Minibinder design review: ribonuclease VapC

The target is the bacterial ribonuclease VapC, or possibly one domain of it, and the binder is a helical minibinder of 91 residues.

Target sequence: MIVLDTSVISEIFRPSPEPRVVEWLVSLTGDVAITSIALAELLAGVRRLPDGRRKDELAQRIGEAIAPYRGSRSVLAFDDDAAERYAEVLVSREAAGAPVGTAEAQIAAICLAHGATCATRNVKDFQHTGVELVDPWKGDA

Starting binder: MRRRYRVSRESVEEIERLLDRLEEYFSRNEGYDEEASELKEEIMEVLEEISPNLAKRWVMLLVEPRDAEEFRYIKRKLIKALRRLLEEEEE

Predicted starting complex, target first:
């Protein structure tokens, strides 16, 4: 299972997405999911835009993009299994002396609860969490 | 009971026809049209029958009509991916 974080999803919504990220996304053969944390970040980003046509169009595009994920239960929640992984993530990061943001720790915990690889541009933000990482901009698995 | 369908030659041909019709819409450049929205929904329905994972990946690339050049690029990549899956399923 590959979990797409906000950085990967946001790239796809740009007017001209990085071709390497597009090629990586189309090359996937496994199950694909997003987290409720990444969804919350996307929705908040839209709400911060000034009211108008651009905001309405982006909201519609995000709603359409998320629909297949909701229909296949691929919007992964921060549940009680993730809460146990989150405690492990916090202790591991503290032991490594590496600060972690709350959102990154929650995303890492969800990925660990599902045995998933996290696709992100921000690999450093997830180091020492125990989650497997892939950076689609680098083209390596 | 909903079945997971494997990719078939017929389903790939159906998506190709729908993509060609949507490309023709962009070439006419008449602005937003309910036909374009319906074509996109039909494409997504066929993709979901082939593979929910394909549908999840490709919905992000097909969500909103772009200019004809970018759409043609996306179309070529999708067709190539579907033909590759068809070959793998027919081993």
């Amino acid at each position: 299972m590959i979990v797409l974080d906000t950085s990967v999803i946001s790239e796809i919504f740009r007017p001209s997405p990085e071709p390497r990220v597009v090629e990586w996304l189309v090359s996937l053969t496994g199950d694909v999911a997003i987290t409720s944390i990444a969804l919350a970040e996307l929705l908040a980003g839209v709400r911060r835009l000034p009211d108008g046509r651009r905001k309405d169009e982006l909201a519609q595009r995000i709603g359409e993009a998320i629909a297949p994920y909701r229909g296949s239960r691929s919007v992964l929640a921060f549940d009680d299994d993730a809460a146990e992984r989150y405690a492990e993530v916090l202790v591991s990061r503290e032991a490594a002396g590496a600060p972690v943001g709350t959102a990154e720790a929650q995303i890492a915990a969800i990925c660990l609860a599902h045995g998933a690889t996290c696709a992100t541009r921000n690999v450093k933000d997830f180091q020492h969490t125990g989650v497997e990482l892939v950076d689609p901009w680098k083209g390596d698995a | 009971m909903r079945r997971r369908y494997r990719v078939s030659r017929e389903s790939v041909e159906e998506i190709e026809r729908l993509l060609d019709r949507l490309e023709e819409y962009f070439s006419r450049n008449e602005g937003y049209d309910e036909e374009a929205s319906e074509l996109k929904e039909e494409i997504m329905e066929v993709l979901e029958e082939i593979s929910p994972n394909l549908a999840k990946r490709w919905v992000m690339l097909l969500v909103e009509p772009r200019d004809a050049e970018e759409f043609r690029y996306i179309k070529r990549k999708l067709i190539k991916a579907l033909r590759r899956l068809l070959e793998e399923e027919e081993e």

The site is mostly helical. It takes in target residues from Ile9 to Val32, including two loops, and a later stretch from Glu57 to Ser74. The binder meets it mainly with helix 3, flanked by helices 2 and 4. Every structure and binding outcome here is computed, and none has been measured. Each candidate is compared with the reference, the best design up to that point, which is initially the starting binder.

Candidate 1. My guess from the prediction is that Met60→Gln weakens binding. In the reference, this helix 3 methionine lies against the target's Leu4, Ile9 and Tyr69. The mutant cannot be placed with confidence, so its contacts are unknown, but a polar amide is probably a poor match for such hydrophobic neighbours.

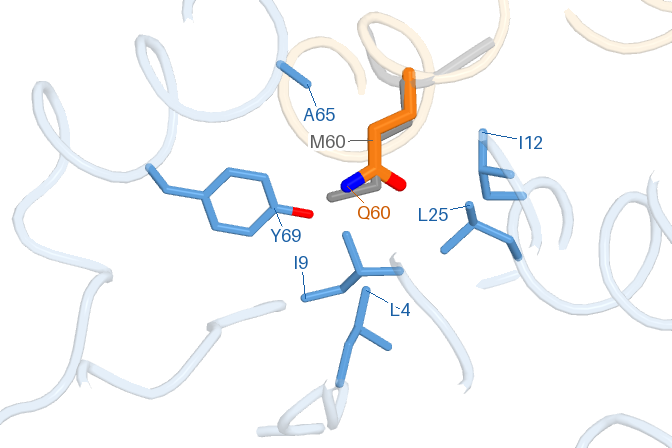
Met60→Gln near target Leu4, Ile9 and Tyr69, with the old side chain gray, the new one orange and the target's residues blue. Here and below, any dashes link polar atoms that lie close in one sampled model; some don't hold up in repeat predictions, and the text doesn't count them.

Candidate 2. Ala81→Arg leaves the design a stronger binder in the prediction. The alanine, on helix 4, has no lasting contact with the target, and the arginine only grazes target Thr29. Elsewhere, binder Arg57 gains a hydrogen bond to the backbone of target Gly30, while binder Met60 and Val63 lose contact with target Leu4 and Arg61, respectively. The benefit may be indirect. This candidate becomes the reference.

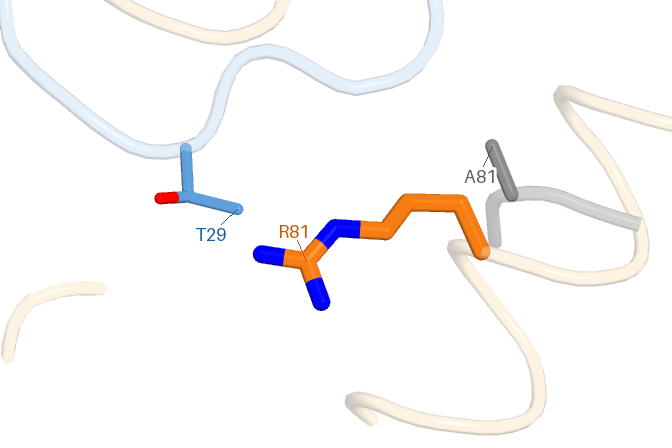
Ala81→Arg beside target Thr29.

Candidate 3. A quick computational pass on Val63→Asn suggests that it hurts binding badly. The valine, on helix 3, rests against the target's Phe13 and Glu64, and the mutant yields no reliable bound structure. Asparagine is similar in size but polar and less inclined to form a helix, and either difference could matter.

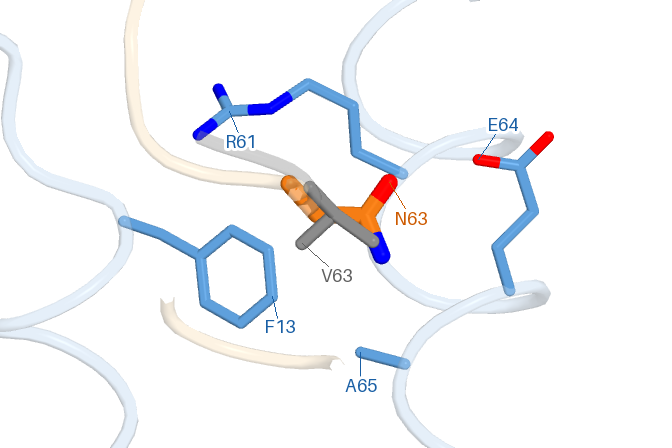
Val63→Asn with target Phe13, Arg61, Glu64 and Ala65.

Candidate 4. Judged against the reference, Glu64→Met confers improved predicted binding. The binder's glutamate, at the end of helix 3, touches target Phe13 and forms a salt bridge with target Arg61. Methionine instead reaches the target's Ile12 and Pro17 and hydrogen-bonds to Arg61 through the backbone. Binder Met44 also gains contact with target Pro68, while binder Trp58 loses target Val26. Covering nonpolar surface appears to be worth more here than the salt bridge. The mutation joins Arg81 in the reference.

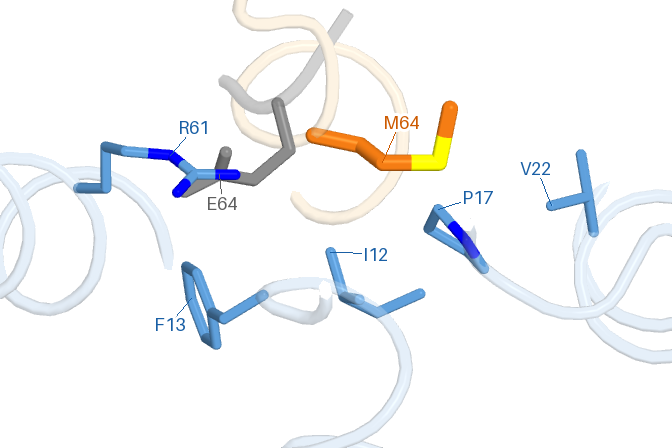
Glu64→Met among target Ile12, Phe13, Pro17, Val22 and Arg61.

Candidate 5. Our model estimates that Tyr73→Lys does not appreciably change binding. The helix 4 tyrosine leans on target Val22, whereas lysine makes no persistent contact. That bit of packing seems dispensable, and the reference keeps tyrosine.

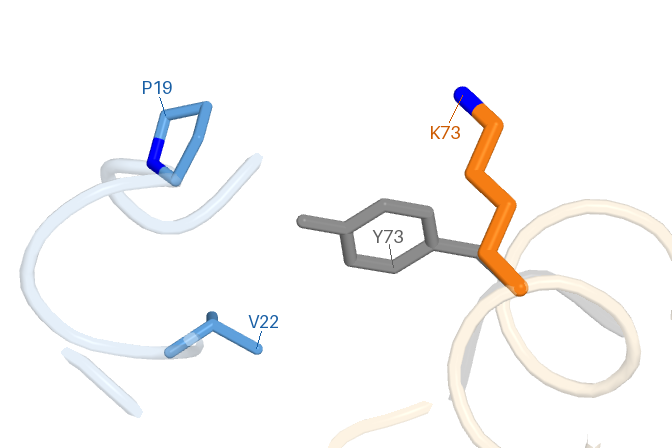
Tyr73→Lys near target Pro19 and Val22.

Candidate 6. My reading of the prediction is that Lys56→Tyr greatly weakens binding. This helix 3 lysine forms a salt bridge with target Asp31 and hydrogen-bonds to the target's Ser74 and Val32 backbone. Tyrosine keeps the packing against target Pro68 and Tyr69 and adds Ser72, but loses all three of those polar interactions. A new hydrogen bond from binder Asn53 to target Asp31 apparently cannot make up for them.

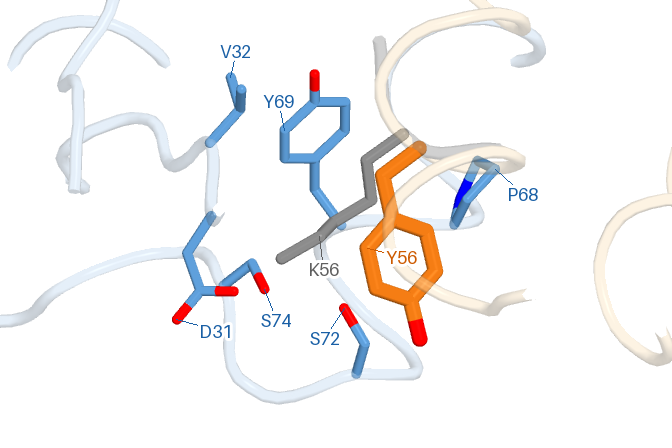
Lys56→Tyr with target Asp31, Val32, Pro68, Tyr69, Ser72 and Ser74.

Candidate 7. Lys56→Arg leaves the design a stronger predicted binder. Arginine gives up the salt bridge to target Asp31, but keeps lysine's packing and hydrogen bonds and adds a bond to target Ser72. Binder Asn53 now bonds to the backbone of target Gly30 and Val32, though binder Lys77 loses its salt bridge to target Glu23. The guanidinium group can donate hydrogen bonds in several directions, which probably suits this cluster of oxygen atoms. The reference now carries Arg56, Met64 and Arg81.

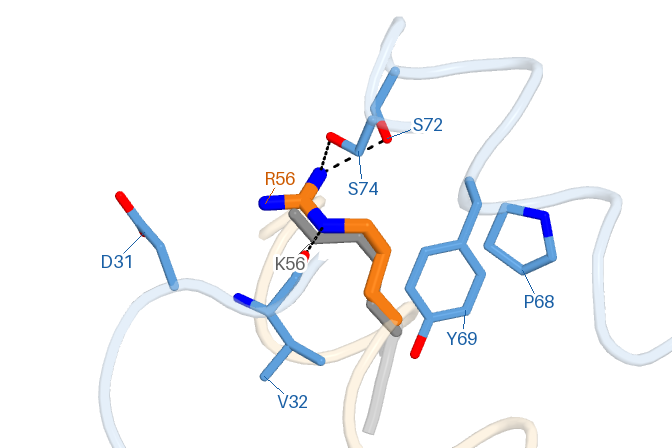
Lys56→Arg with target Asp31, Val32, Tyr69, Ser72 and Ser74.

Candidate 8. On a quick look at the prediction, Pro65→Val seems to hurt binding. Neither residue holds a contact with the target from this loop just after helix 3. However, binder Met64 loses its backbone hydrogen bond to target Arg61, and binder Met44 and Tyr73 lose their links to target Pro68 and Glu23. Proline's rigid ring may help keep its neighbours in position.

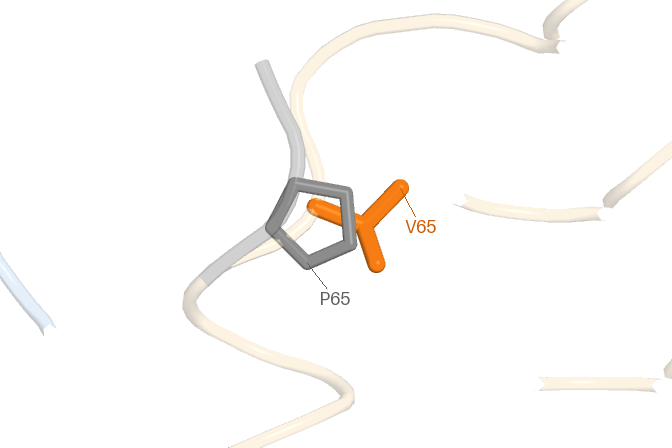
Pro65→Val, with no target residue close enough to draw.

Candidate 9. Relative to the reference, Asp33→Val confers no clear change in predicted binding. This binder loop position stays off the target with either side chain. Binder Met44 slips away from target Pro68 at no evident cost, and the mutation is not kept.

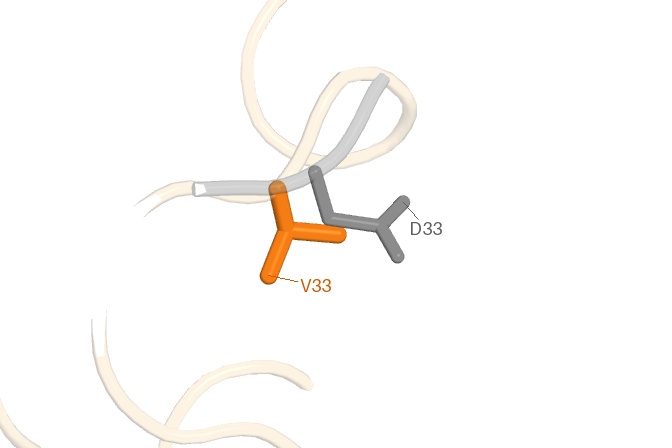
Asp33→Val, with no target residue within drawing range.

Candidate 10. Our model estimates that Val63→Asn, now made in the reference that carries Met64 and Arg56, diminishes binding. This time a bound structure is available. Asparagine keeps valine's contacts with target Phe13, Glu64 and Ala65 and adds packing against Arg61, but binder Asn53 loses its bonds to the target backbone and binder Met60 shifts from target Ala65 to Phe13. Burying an amide beside a phenyl ring may be costly even when the contacts survive, which would fit both results for this mutation.

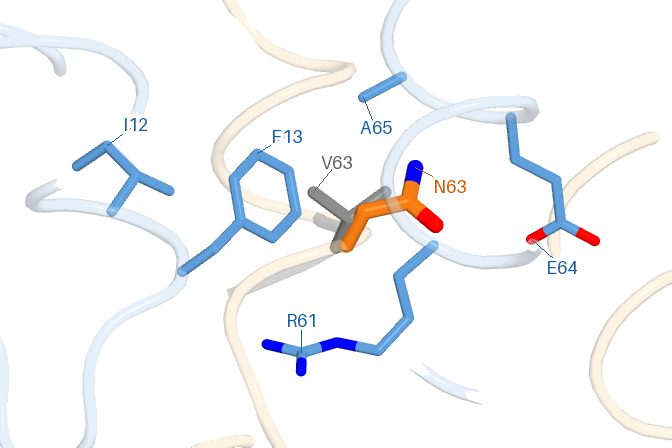
Val63→Asn among target Ile12, Phe13, Arg61, Glu64 and Ala65.

Candidate 11. Going by the prediction, my guess is that Arg66→Gln leaves binding about unchanged. The loop arginine hydrogen-bonds to the backbone of target Phe13 but sits near the equally positive target Arg61. Glutamine removes that potential repulsion and bonds to the backbone of target Pro15 instead. The trade looks even, so arginine stays.

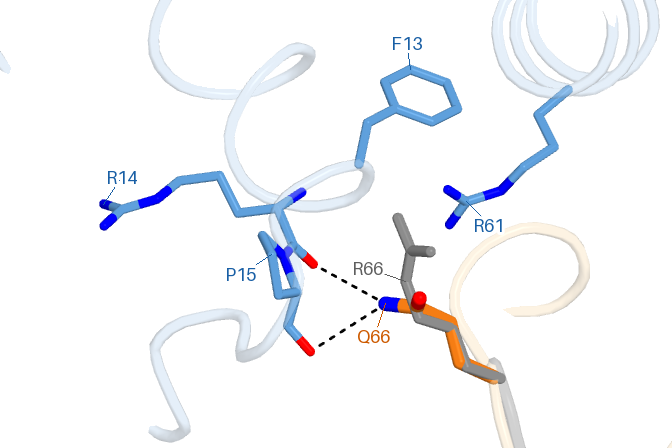
Arg66→Gln near target Phe13, Arg14, Pro15 and Arg61.

Candidate 12. Glu41→Gln leaves the design an equally good binder, as modelled. Neither side chain engages the target from this spot on helix 2, so removing the charge probably has little to act on. The reference stands.

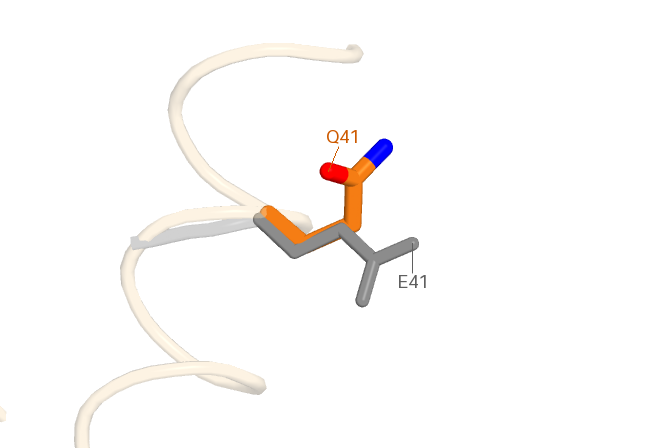
Glu41→Gln, with no target residue near enough to show.

Candidate 13. A quick computational pass on Lys40→Tyr points to poorer binding. The helix 2 lysine forms a salt bridge with target Glu64, which tyrosine can only lie against. Binder Val63 also loses contact with that glutamate, and binder Met44 with target Pro68. A positive partner seems to serve this acidic residue better than a neutral ring.

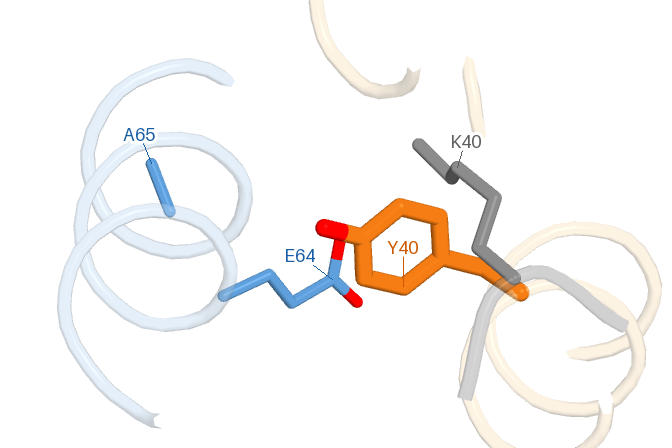
Lys40→Tyr beside target Glu64 and Ala65.

Candidate 14. Judged against the reference, Pro52→Ile confers no real change in computed binding. Proline, at the start of helix 3, just brushes target Ser72, and isoleucine makes fuller contact with it. Meanwhile binder Asn53 loses its hydrogen bonds to the backbone of target Gly30 and Val32. The effects may cancel, or both may be small, and proline is retained.

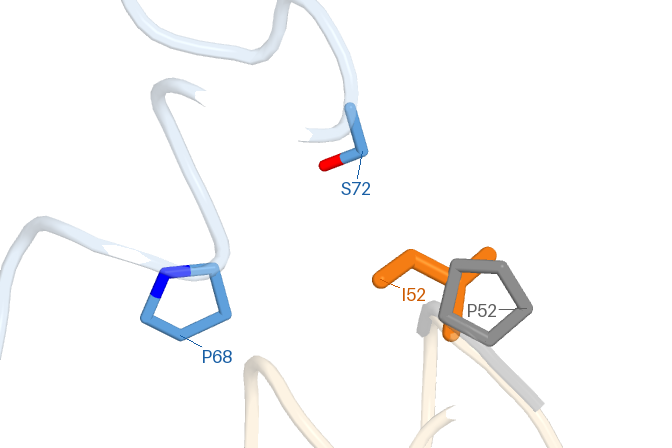
Pro52→Ile near target Pro68 and Ser72.

Candidate 15. Our model estimates that Arg56→Phe sharply diminishes binding. The ring finds new nonpolar contacts with the target's Val32, Ala33, Ile34 and Ile66. It cannot, however, make arginine's hydrogen bonds to the target's Ser72, Ser74 and Val32 backbone. Even with a new salt bridge from binder Arg4 to target Asp31, the extra packing does not seem to repay the loss.

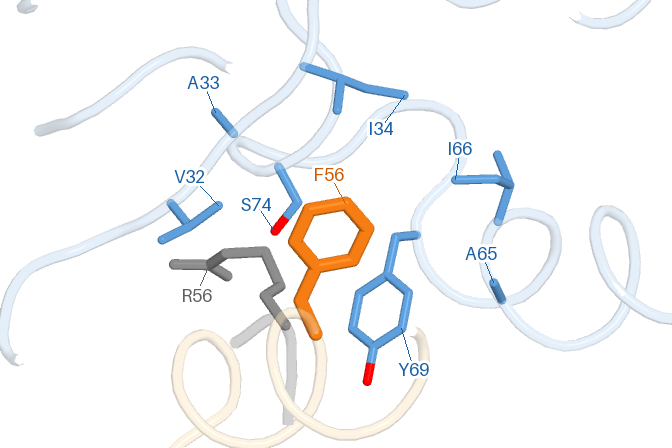
Arg56→Phe among target Val32, Ala33, Ile34, Ile66, Tyr69 and Ser74.

Candidate 16. My reading of the model is that Ile74→Lys weakens binding severely. The isoleucine, on helix 4, only skims target Val22, and lysine keeps no regular contact. Binder Met44, Arg57 and Met60 each lose an interaction, while binder Met64 and Lys77 make new ones. These shifts do not explain so large a drop. Possibly isoleucine supports the binder's own core, where a charge would be disruptive.

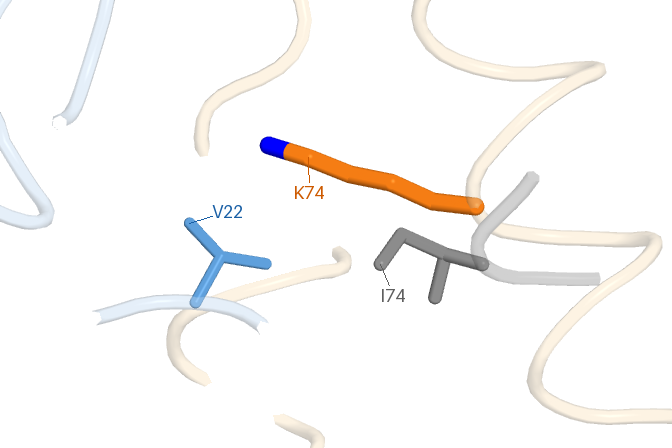
Ile74→Lys near target Val22.

Candidate 17. Arg56→Leu leaves the design a far weaker predicted binder. Leucine still touches target Tyr69 and Ser74, but arginine's hydrogen bonds all disappear, as do those from binder Asn53 to the target backbone. Aliphatic and aromatic replacements have now fared similarly, which suggests that the position needs a long, positively charged hydrogen-bond donor.

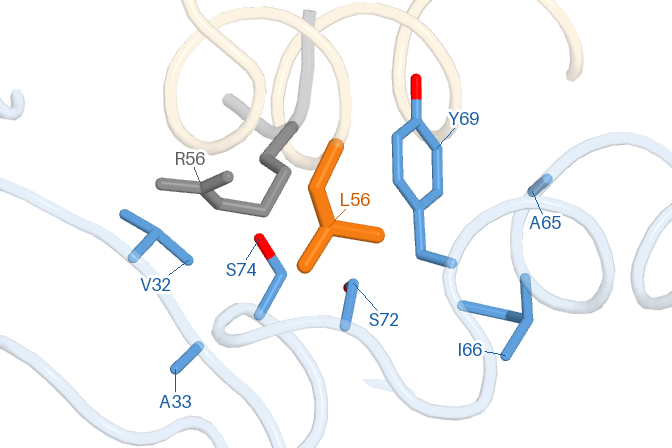
Arg56→Leu with target Val32, Tyr69, Ser72 and Ser74.

Candidate 18. At a quick look, the model suggests that Arg57→Ile hurts binding. This helix 3 arginine lies along the target's Leu28, Thr29 and Val32 and hydrogen-bonds to the backbone of Leu28 and Gly30. Isoleucine keeps only the packing against Leu28 and Val32. Binder Asn53 loses its bonds to the target backbone too, although binder Arg56 gains a salt bridge with target Asp31. The loop's carbonyl oxygens probably need a donor that isoleucine lacks.

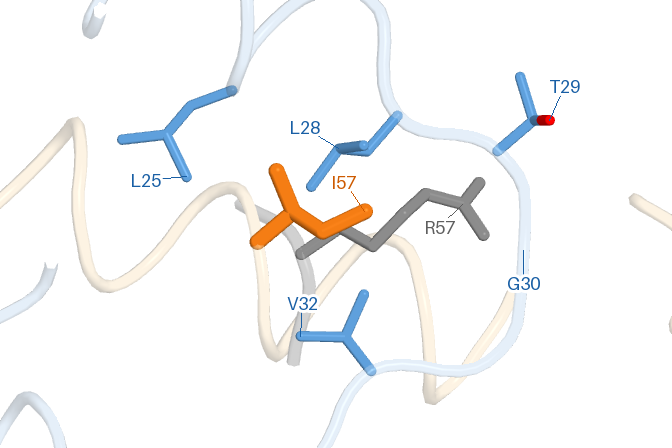
Arg57→Ile beside target Leu25, Leu28, Thr29, Gly30 and Val32.

Candidate 19. Against the reference, Asn53→Asp confers no clear change in predicted binding. The asparagine, early in helix 3, hydrogen-bonds to the backbone of target Gly30 and Val32. Aspartate loses both bonds and puts a negative charge near target Asp31. The contacts do not explain why this is tolerated, but it cautions against blaming earlier losses on Asn53. The mutation is not kept.

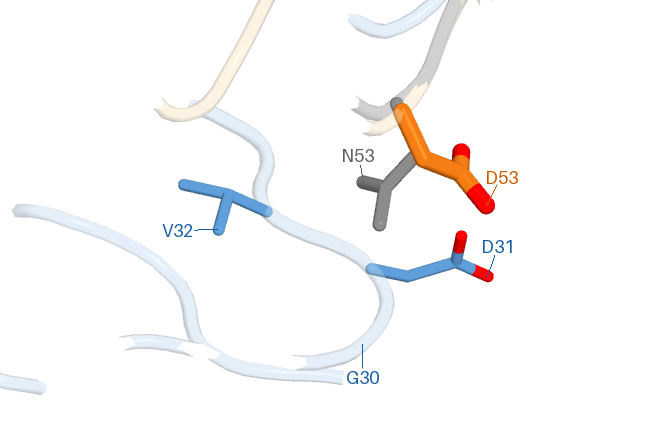
Asn53→Asp near target Gly30, Asp31 and Val32.

The best design overall is candidate 7, which combines Ala81→Arg, Glu64→Met and Lys56→Arg. It is predicted to bind far better than the starting binder, with a confidently modelled interface in which Arg81 hydrogen-bonds to the backbone of target Val26.

Final binder: MRRRYRVSRESVEEIERLLDRLEEYFSRNEGYDEEASELKEEIMEVLEEISPNLARRWVMLLVMPRDAEEFRYIKRKLIKRLRRLLEEEEE

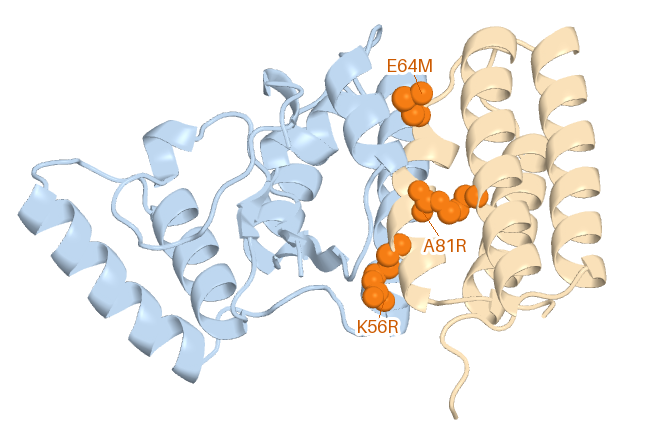
The whole final complex, with the target pale blue, the binder pale orange and the side chains that differ from the start as orange spheres.

For this target, the predictions favor a nonpolar face on helix 3, bordered by long positive side chains. On that face, binder Met60 covers target Ile9, Ala65 and Tyr69, binder Val63 meets target Phe13, and binder Met64 reaches target Ile12, Pro17 and Val22. The polar alternatives at all three positions fare worse. Binder Trp58, Val59 and Leu61 complete the face, but were not varied.

At the border, the predictions favor arginine at binder position 56, bonding to the target's Ser72, Ser74 and Val32 backbone, with lysine the next best. They also favor keeping binder Arg57 against the target's Leu28 to Gly30 loop, Lys40 opposite target Glu64, and Arg81 at the rim. Binder positions 33, 41, 52, 53, 66 and 73 each tolerate the one substitution tried, without gain. The changes to avoid are hydrophobic or aromatic replacements at binder positions 40, 56 and 57, amides at 60 and 63, and the loss of binder Pro65 or Ile74, which appear to matter despite having little or no contact with the target.